How can a small helical protein grip a surface that mixes charged side chains, nonpolar patches and exposed backbone? Charges need counter-charges, nonpolar groups need a close fit, and backbone atoms need well-placed hydrogen-bonding partners. This is the problem posed by a site on an HTH hxlR-type domain-containing protein from Actinomycetes.

Target sequence: MVLRSDWSERPCPIARGINAVGDPWVLLILRELVAGVYRFDQIREQIGAAENILAKRLKHMVEEGLAVRAPYQDGSQRRFEYFPTQAGADALPILHAYSLWAEKHTPSESHGSRLGIICRGCGQESSTGESCSNCGVGLTTKTVSWIRPTDEDHSPRPLTDLVV

Starting minibinder, 79 residues long: SEEEAEELIDEAARIVVDFQRNPDPDDAQDRAFLRRLENILDRIYEIVGGSSIEYRNMKRILEQQLKNYEERARERAAQ

Backbone model:
Amino acid sequence: MVLRSDWSERPCPIARGINAVGDPWVLLILRELVAGVYRFDQIREQIGAAENILAKRLKHMVEEGLAVRAPYQDGSQRRFEYFPTQAGADALPILHAYSLWAEKHTPSESHGSRLGIICRGCGQESSTGESCSNCGVGLTTKTVSWIRPTDEDHSPRPLTDLVV
Amino acid sequence: SEEEAEELIDEAARIVVDFQRNPDPDDAQDRAFLRRLENILDRIYEIVGGSSIEYRNMKRILEQQLKNYEERARERAAQ
């Protein structure tokens, strides 16, 4: 199945959204960036992408204004970190929609196979992705913690504070 | 040169990220940060022009930082 055709000239806003974030690797990278994973090698380890695939997708995300690249020194080597822009962070409801849809329609028999969406305003898990199902506050990187299925520790972890 | 613009873009990005690590900037720190970022953006514009994707993306980042400043200024005034 191919969702990587150029959709940028279509009038439909859904199609324009697909052009920006509708690539599987872009969505998985966004998941890592909002979770506070900023370094190339760490992102690569988390998503399992080949190096050239990750580099190409990060370039696309920077060009689309979803992420920004920032240099840092690793010993004598200049390396890069990637941080979500506000446009990238605003994809959080899209990530939540994927997770909630998949939980309902692609269920796993694994007990820990779901993403816990925890509202930091009230401390309770939300059953909805854009606003808390319990207290109604908007769910953003500032107000959400995740309990990820791959973490050994089931403690909630706040999403990133570094949105540029 | 385009290489010079790339270095300015990288510098601006690092400055923004590092400033975000300050949990409670005062108004003077905010204004100094914004002036520094604006100066770098002007230099990028001089090299690559206003139609450059790199310039437009950095301009959007500046616009977001201005919104963040306005929010913090309102919060400080409300205390």
């Amino acid at each position: 199945m191919v969702l990587r055709s150029d959709w940028s000239e279509r009038p439909c806003p859904i199609a324009r959204g697909i052009n920006a974030v509708g690539d599987p690797w872009v969505l998985l990278i966004l998941r890592e960036l909002v979770a506070g994973v900023y370094r190339f090698d760490q992102i690569r380890e988390q998503i399992g992408a080949a190096e050239n695939i990750l580099a190409k997708r990060l370039k696309h995300m920077v060009e689309e204004g979803l992420a920004v690249r920032a240099p840092y020194q690793d010993g004598s080597q200049r390396r890069f970190e990637y941080f979500p822009t506000q446009a990238g962070a605003d994809a959080l409801p899209i990530l939540h929609a994927y997770s909630l849809w998949a939980e309902k329609h692609t269920p796993s028999e694994s007990h820990g196979s779901r993403l816990g969406i925890i509202c930091r305003g009230c401390g309770q898990e939300s059953s909805t992705g854009e606003s808390c199902s319990n207290c109604g506050v908007g769910l953003t990187t500032k107000t959400v913690s995740w309990i990820r299925p791959t973490d050994e520790d089931h403690s909630p972890r706040p999403l990133t504070d570094l949105v540029v | 040169s385009e290489e010079e613009a790339e270095e300015l873009i990288d510098e601006a990005a690092r400055i923004v990220v590092d400033f975000q690590r300050n949990p409670d900037p005062d108004d003077a720190q905010d204004r100094a940060f914004l002036r520094r970022l604006e100066n770098i953006l002007d230099r990028i514009y001089e090299i690559v022009g206003g139609s450059s994707i790199e310039y437009r993306n950095m301009k959007r980042i500046l616009e977001q930082q201005l919104k963040n400043y306005e929010e913090r200024a309102r919060e400080r005034a409300a205390q």

The binder's helix 1 lies against target strand residues, including R69, A70, P71 and F83, and reaches the loop residues L162 to V164. Helix 3 meets target V62, E63, V68 and Q86. All structures here are computed, and each outcome reflects how a predicted interface is rated, not a measurement. Each step modifies the current lead, the best design up to that point.

## Step 1: E71Y

Binder E71, on helix 3, has no stable contact with the target. What does an aromatic tyrosine do in its place?

Result: The modelled interface rates about the same, and the starting design remains the current lead. Y71 finds no lasting partner either. Helix 1 gains some packing, while binder N57 loses its hydrogen bond to the backbone of target E63.

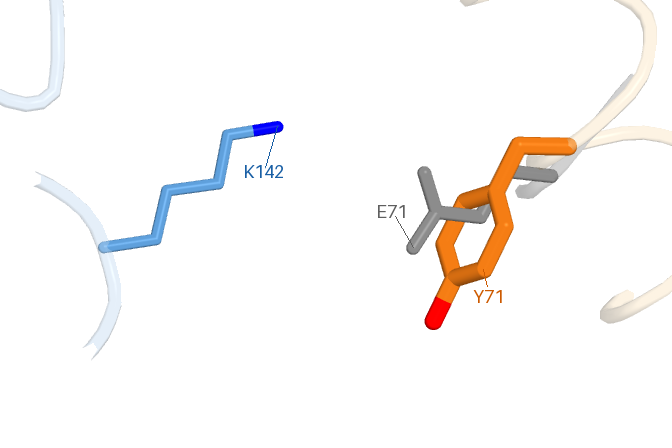
E71Y near target K142, with the old side chain gray, the new one orange and the target residue blue. These views use one predicted model apiece and draw its polar contacts as dashes; only those that persist from model to model count as bonds in the text.

## Step 2: E71R

What if the same unengaged glutamate becomes arginine, reversing its charge?

Result: Predicted binding hardly moves, so E71 stays. R71 also makes no persistent contact, and despite some shifts elsewhere, this position appears indifferent to the chemistries tried.

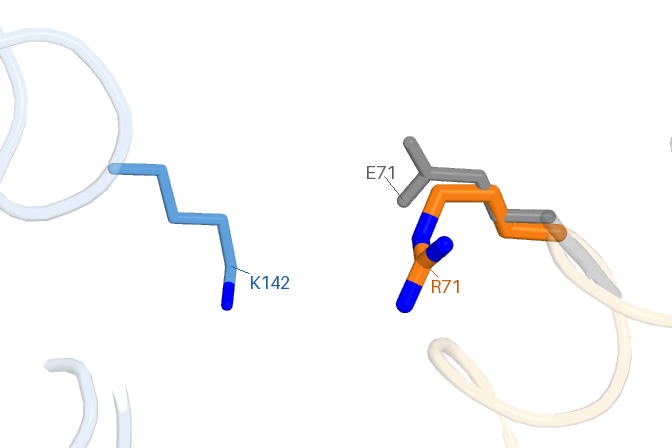
E71R, shown with target K142.

## Step 3: I61V

Binder I61, on helix 3, rests against target V68. How does valine, one carbon smaller, compare?

Result: The modelled interface improves, and I61V is carried forward. V61 now touches target V164, while binder A13 picks up contact with V68. The smaller side chain may let helices 1 and 3 settle more comfortably around these nonpolar residues.

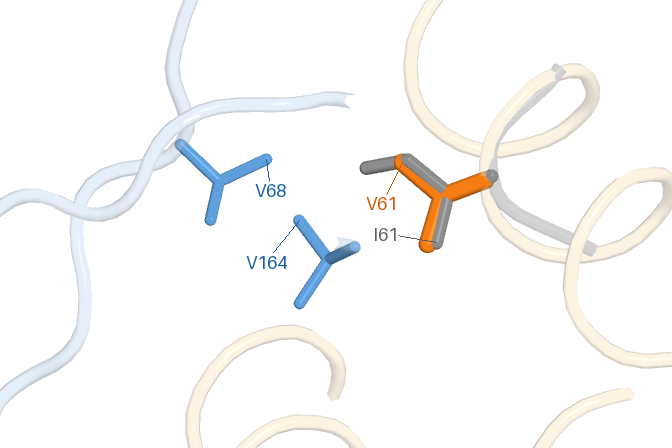
I61V with target V68 and V164.

## Step 4: S51G

Binder S51 sits in a loop away from the target. Does glycine, which allows the backbone more freedom, make a difference?

Result: The predicted effect is neutral, and the substitution is not kept. G51 likewise stays clear of the target, which probably explains why.

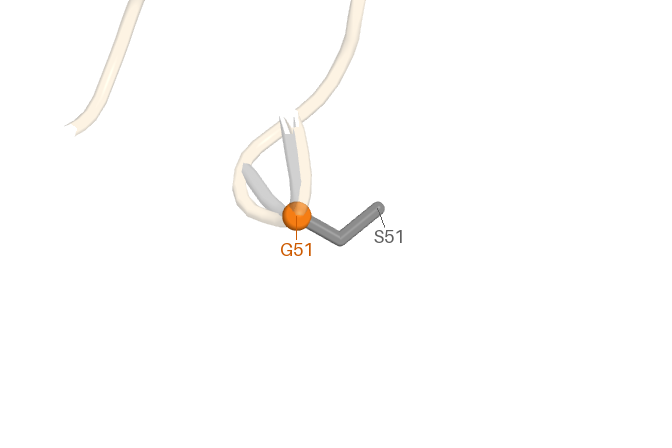
S51G, with no target residue near enough to be drawn.

## Step 5: E7M

Binder E7 lies on helix 1 but has no regular partner on the target. What follows when it becomes a flexible, nonpolar methionine?

Result: The modelled interface is no better or worse, and the current lead stands. M7 does not engage the target, so its nonpolar surface seems to go unused.

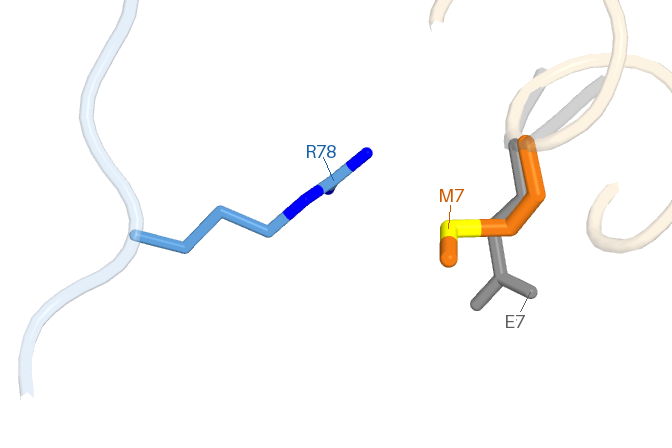
E7M, shown with target R78.

## Step 6: V16F

Binder V16, on helix 1, leans on target V164. How does a much larger phenylalanine fare there?

Result: The modelled interface deteriorates sharply, and V16 is retained. F16 still touches V164, but binder N57 loses its hydrogen bonds to the backbone of target V62 and E63, and binder Q64 leaves target Q86. The ring plausibly needs enough room to displace helix 3.

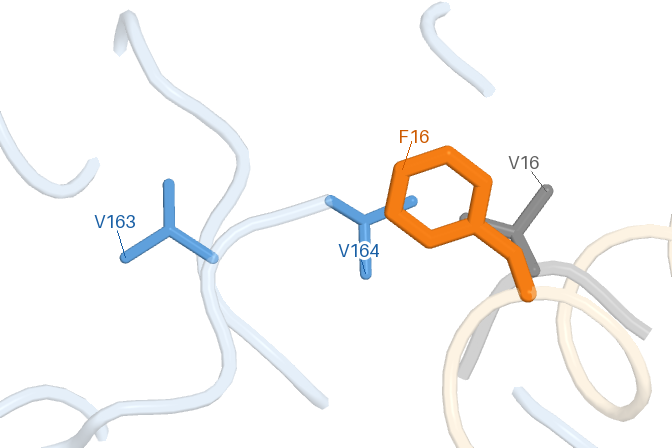
V16F beside target V163 and V164.

## Step 7: R14Y

Binder R14, on helix 1, lies against target A70 and P71, hydrogen-bonds to the P71 backbone and forms a salt bridge with target E81. What happens with tyrosine instead?

Result: Predicted binding is about unchanged, and R14 stays. Y14 keeps only the packing against P71, while binder E6 loses its salt bridge to target R69 and binder A13 parts from target V68. The contacts do not explain why these losses cost so little.

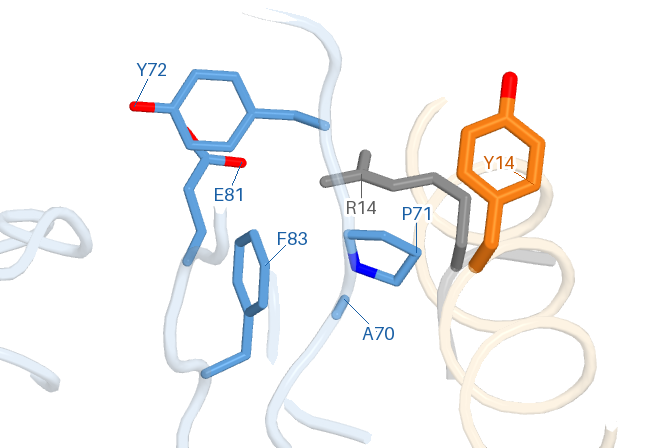
R14Y among target A70, P71, Y72, E81 and F83.

## Step 8: N57H

Binder N57, on helix 3, hydrogen-bonds to the backbone of target V62 and E63. Histidine can also form hydrogen bonds, so how does it compare?

Result: The predicted effect is strongly negative, and the substitution is dropped. H57 packs against target E63 and G65 and bonds to their backbone, but no longer to V62. The compact amide probably provides a geometry that the ring cannot reproduce, even with its added packing.

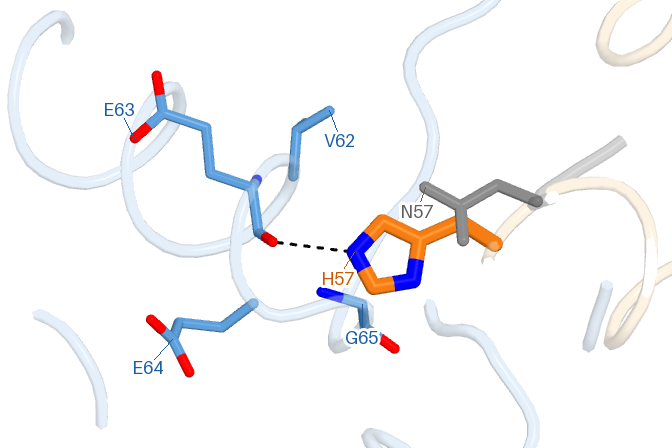
N57H alongside target V62, E63, E64 and G65.

## Step 9: E6D, A13E, V16L and R60K

On binder helix 1, E6 pairs with target R69, A13 touches target V68 and A70, and V16 touches target V164. Binder R60, on helix 3, has no settled contact. What comes of changing all four together?

Result: The combination is predicted to diminish binding greatly, and none of it is kept. The binder sits in a different pose. D6 is unengaged, while E13 forms salt bridges with target R69 and R78 and packs against P71, R78 and F80. L16 moves to target P71, and K60 meets target V68 and T85. Placing a charge on a nonpolar patch may force the move, but no single substitution can be blamed.

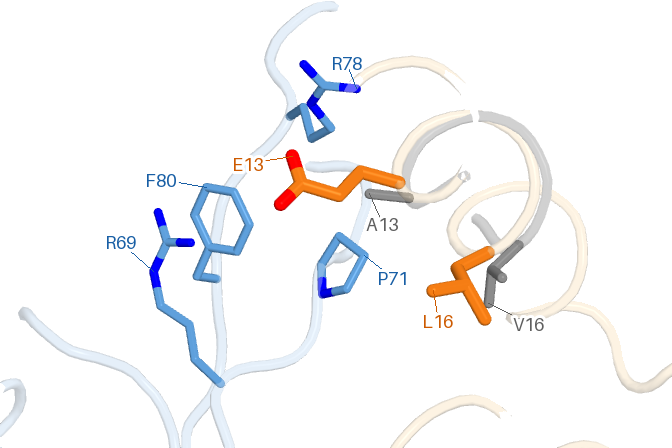
A13E and V16L with target R69, P71, R78 and F80, the old binder overlaid on the new pose.

## Step 10: Q64T

Binder Q64, on helix 3, lies against target Q86. What does a shorter, branched threonine do?

Result: The modelled interface holds level, so the current lead is unchanged. T64 touches target V164 instead of Q86, apparently an even trade.

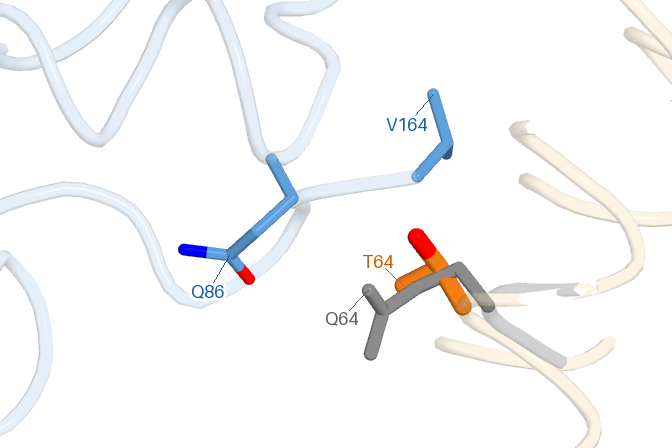
Q64T with target Q86 and V164.

## Step 11: R60K

Binder R60 has no lasting hold on the target. How does lysine behave here without the other substitutions of step 9?

Result: There is no appreciable change in predicted binding, and R60 stays. K60 preserves the charge and is similarly unengaged, so by itself it is unlikely to account for step 9.

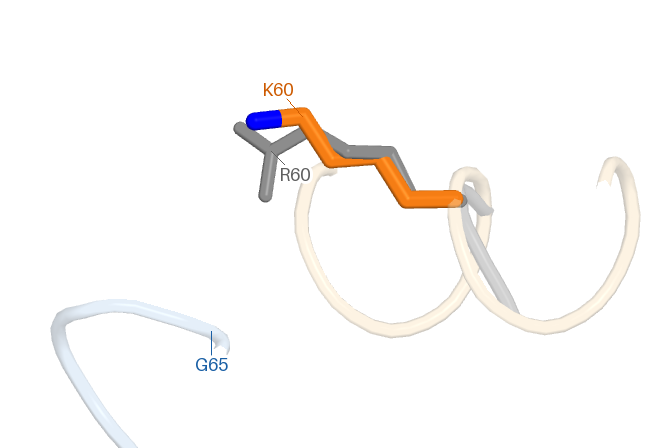
R60K near target G65.

## Step 12: E7T

Binder E7 still lacks a consistent target contact. Does a small, uncharged threonine alter anything?

Result: The predicted effect is negligible, and E7 remains. Like methionine, threonine finds no partner, suggesting that this position contributes little to the interface.

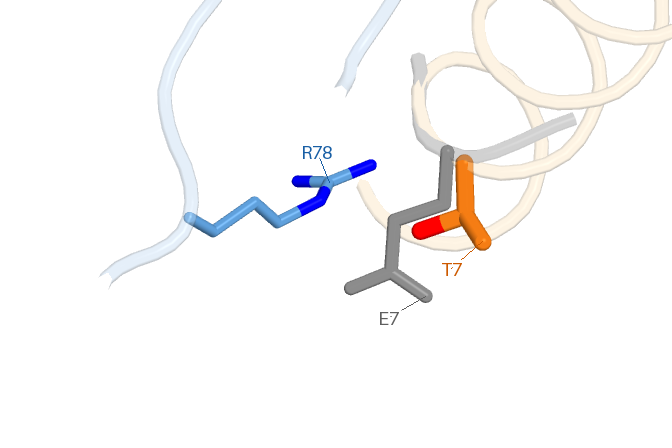
E7T, shown with target R78.

## Step 13: Q20L

Binder Q20, on helix 1, hydrogen-bonds to the backbone of target V163 and touches V164. What happens when leucine replaces its amide with hydrocarbon?

Result: Q20L is predicted to boost binding and joins I61V in the current lead. L20 gives up the hydrogen bond but nestles against target L162 and V164. Covering these nonpolar side chains is probably worth more than a hydrogen bond for which water can compete.

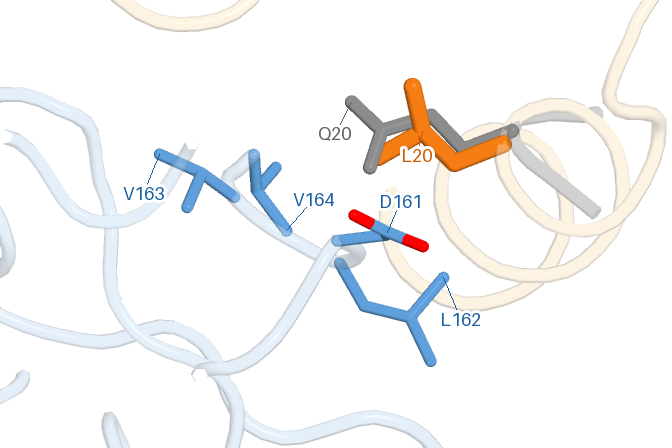
Q20L beside target D161, L162, V163 and V164.

## Step 14: V61L

Binder V61 rests on target V164. How does leucine, which is longer and branches farther from the backbone, compare?

Result: The modelled interface deteriorates, and V61 is kept. L61 still reaches V164, but binder N57 loses its hydrogen bonds to target V62 and E63. Since valine also outperforms isoleucine, the likely reading is that extra bulk here hinders the seating of helix 3.

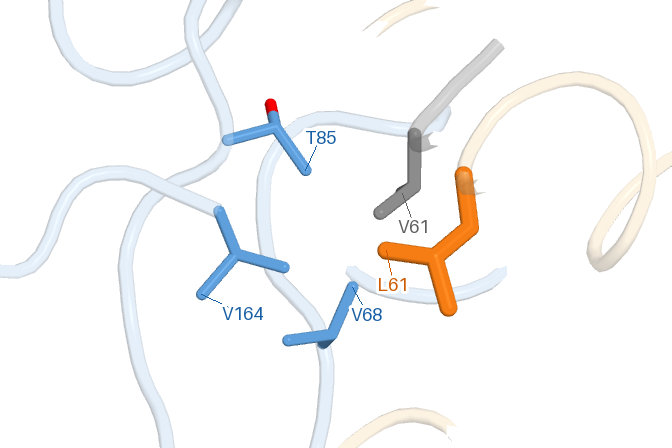
V61L with target V68, T85 and V164.

## Step 15: E46A, S51G, Q64N and L66K

Binder Q64 touches target Q86, whereas binder E46 on helix 2, S51 in the loop and L66 on helix 3 have no stable target contacts. What do these four substitutions do together?

Result: The predicted effect is positive, and all four are carried forward. N64 keeps the contact with Q86 and hydrogen-bonds to the backbone of target V164, as neighbouring binder Q65 now does too. A46, G51 and K66 remain unengaged. The shorter amide at position 64 is a plausible cause, but it is never tested alone, so the credit belongs to the group.

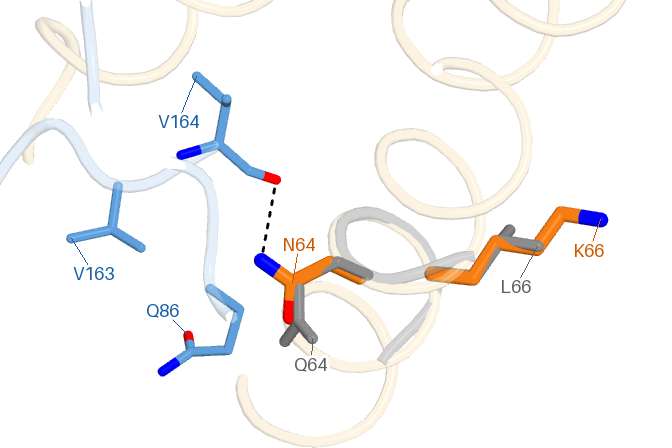
Q64N and L66K with target Q86, V163 and V164.

## What this target wants from a binder

The best design overall carries Q20L, E46A, S51G, I61V, Q64N and L66K. Its interface is predicted with confidence and rates far above that of the starting design.

Final sequence: SEEEAEELIDEAARIVVDFLRNPDPDDAQDRAFLRRLENILDRIYAIVGGGSIEYRNMKRVLENQKKNYEERARERAAQ

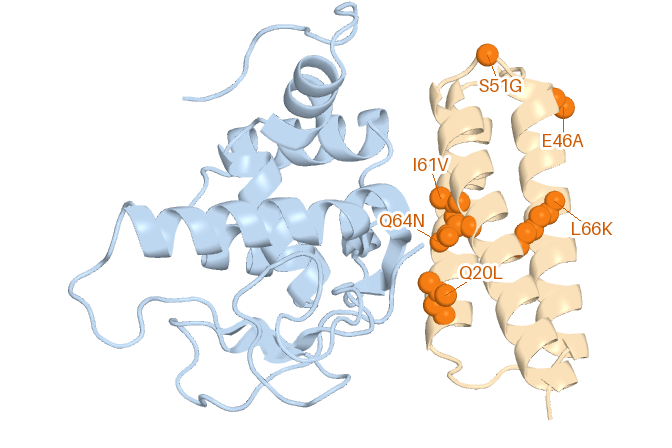
The final complex, with the target pale blue, the binder pale orange and side chains that differ from the start as orange spheres.

The predictions favor well-fitted nonpolar side chains around target L162 and V164: leucine at binder position 20 and valine at 16 and 61. Binder A13 covers target V68 and A70, while binder V17 and R21, both untested, rest on target F83 and L162 respectively.

For exposed target backbone, they favor amides on helix 3. Binder N57 bonds to target V62 and E63, and binder N64 and Q65 bond to V164, though their individual value is less certain. Binder E6, D10 and R14 complement the charges of target R69, R78 and E81, but the neutral outcome of R14Y suggests that not every salt bridge is essential.

The predictions argue against an aromatic ring at binder position 16, anything bulkier than valine at 61, and histidine at 57. A charge at 13 is suspect, although tried only in combination. Single substitutions at the unengaged positions 7, 51, 60 and 71 make little predicted difference.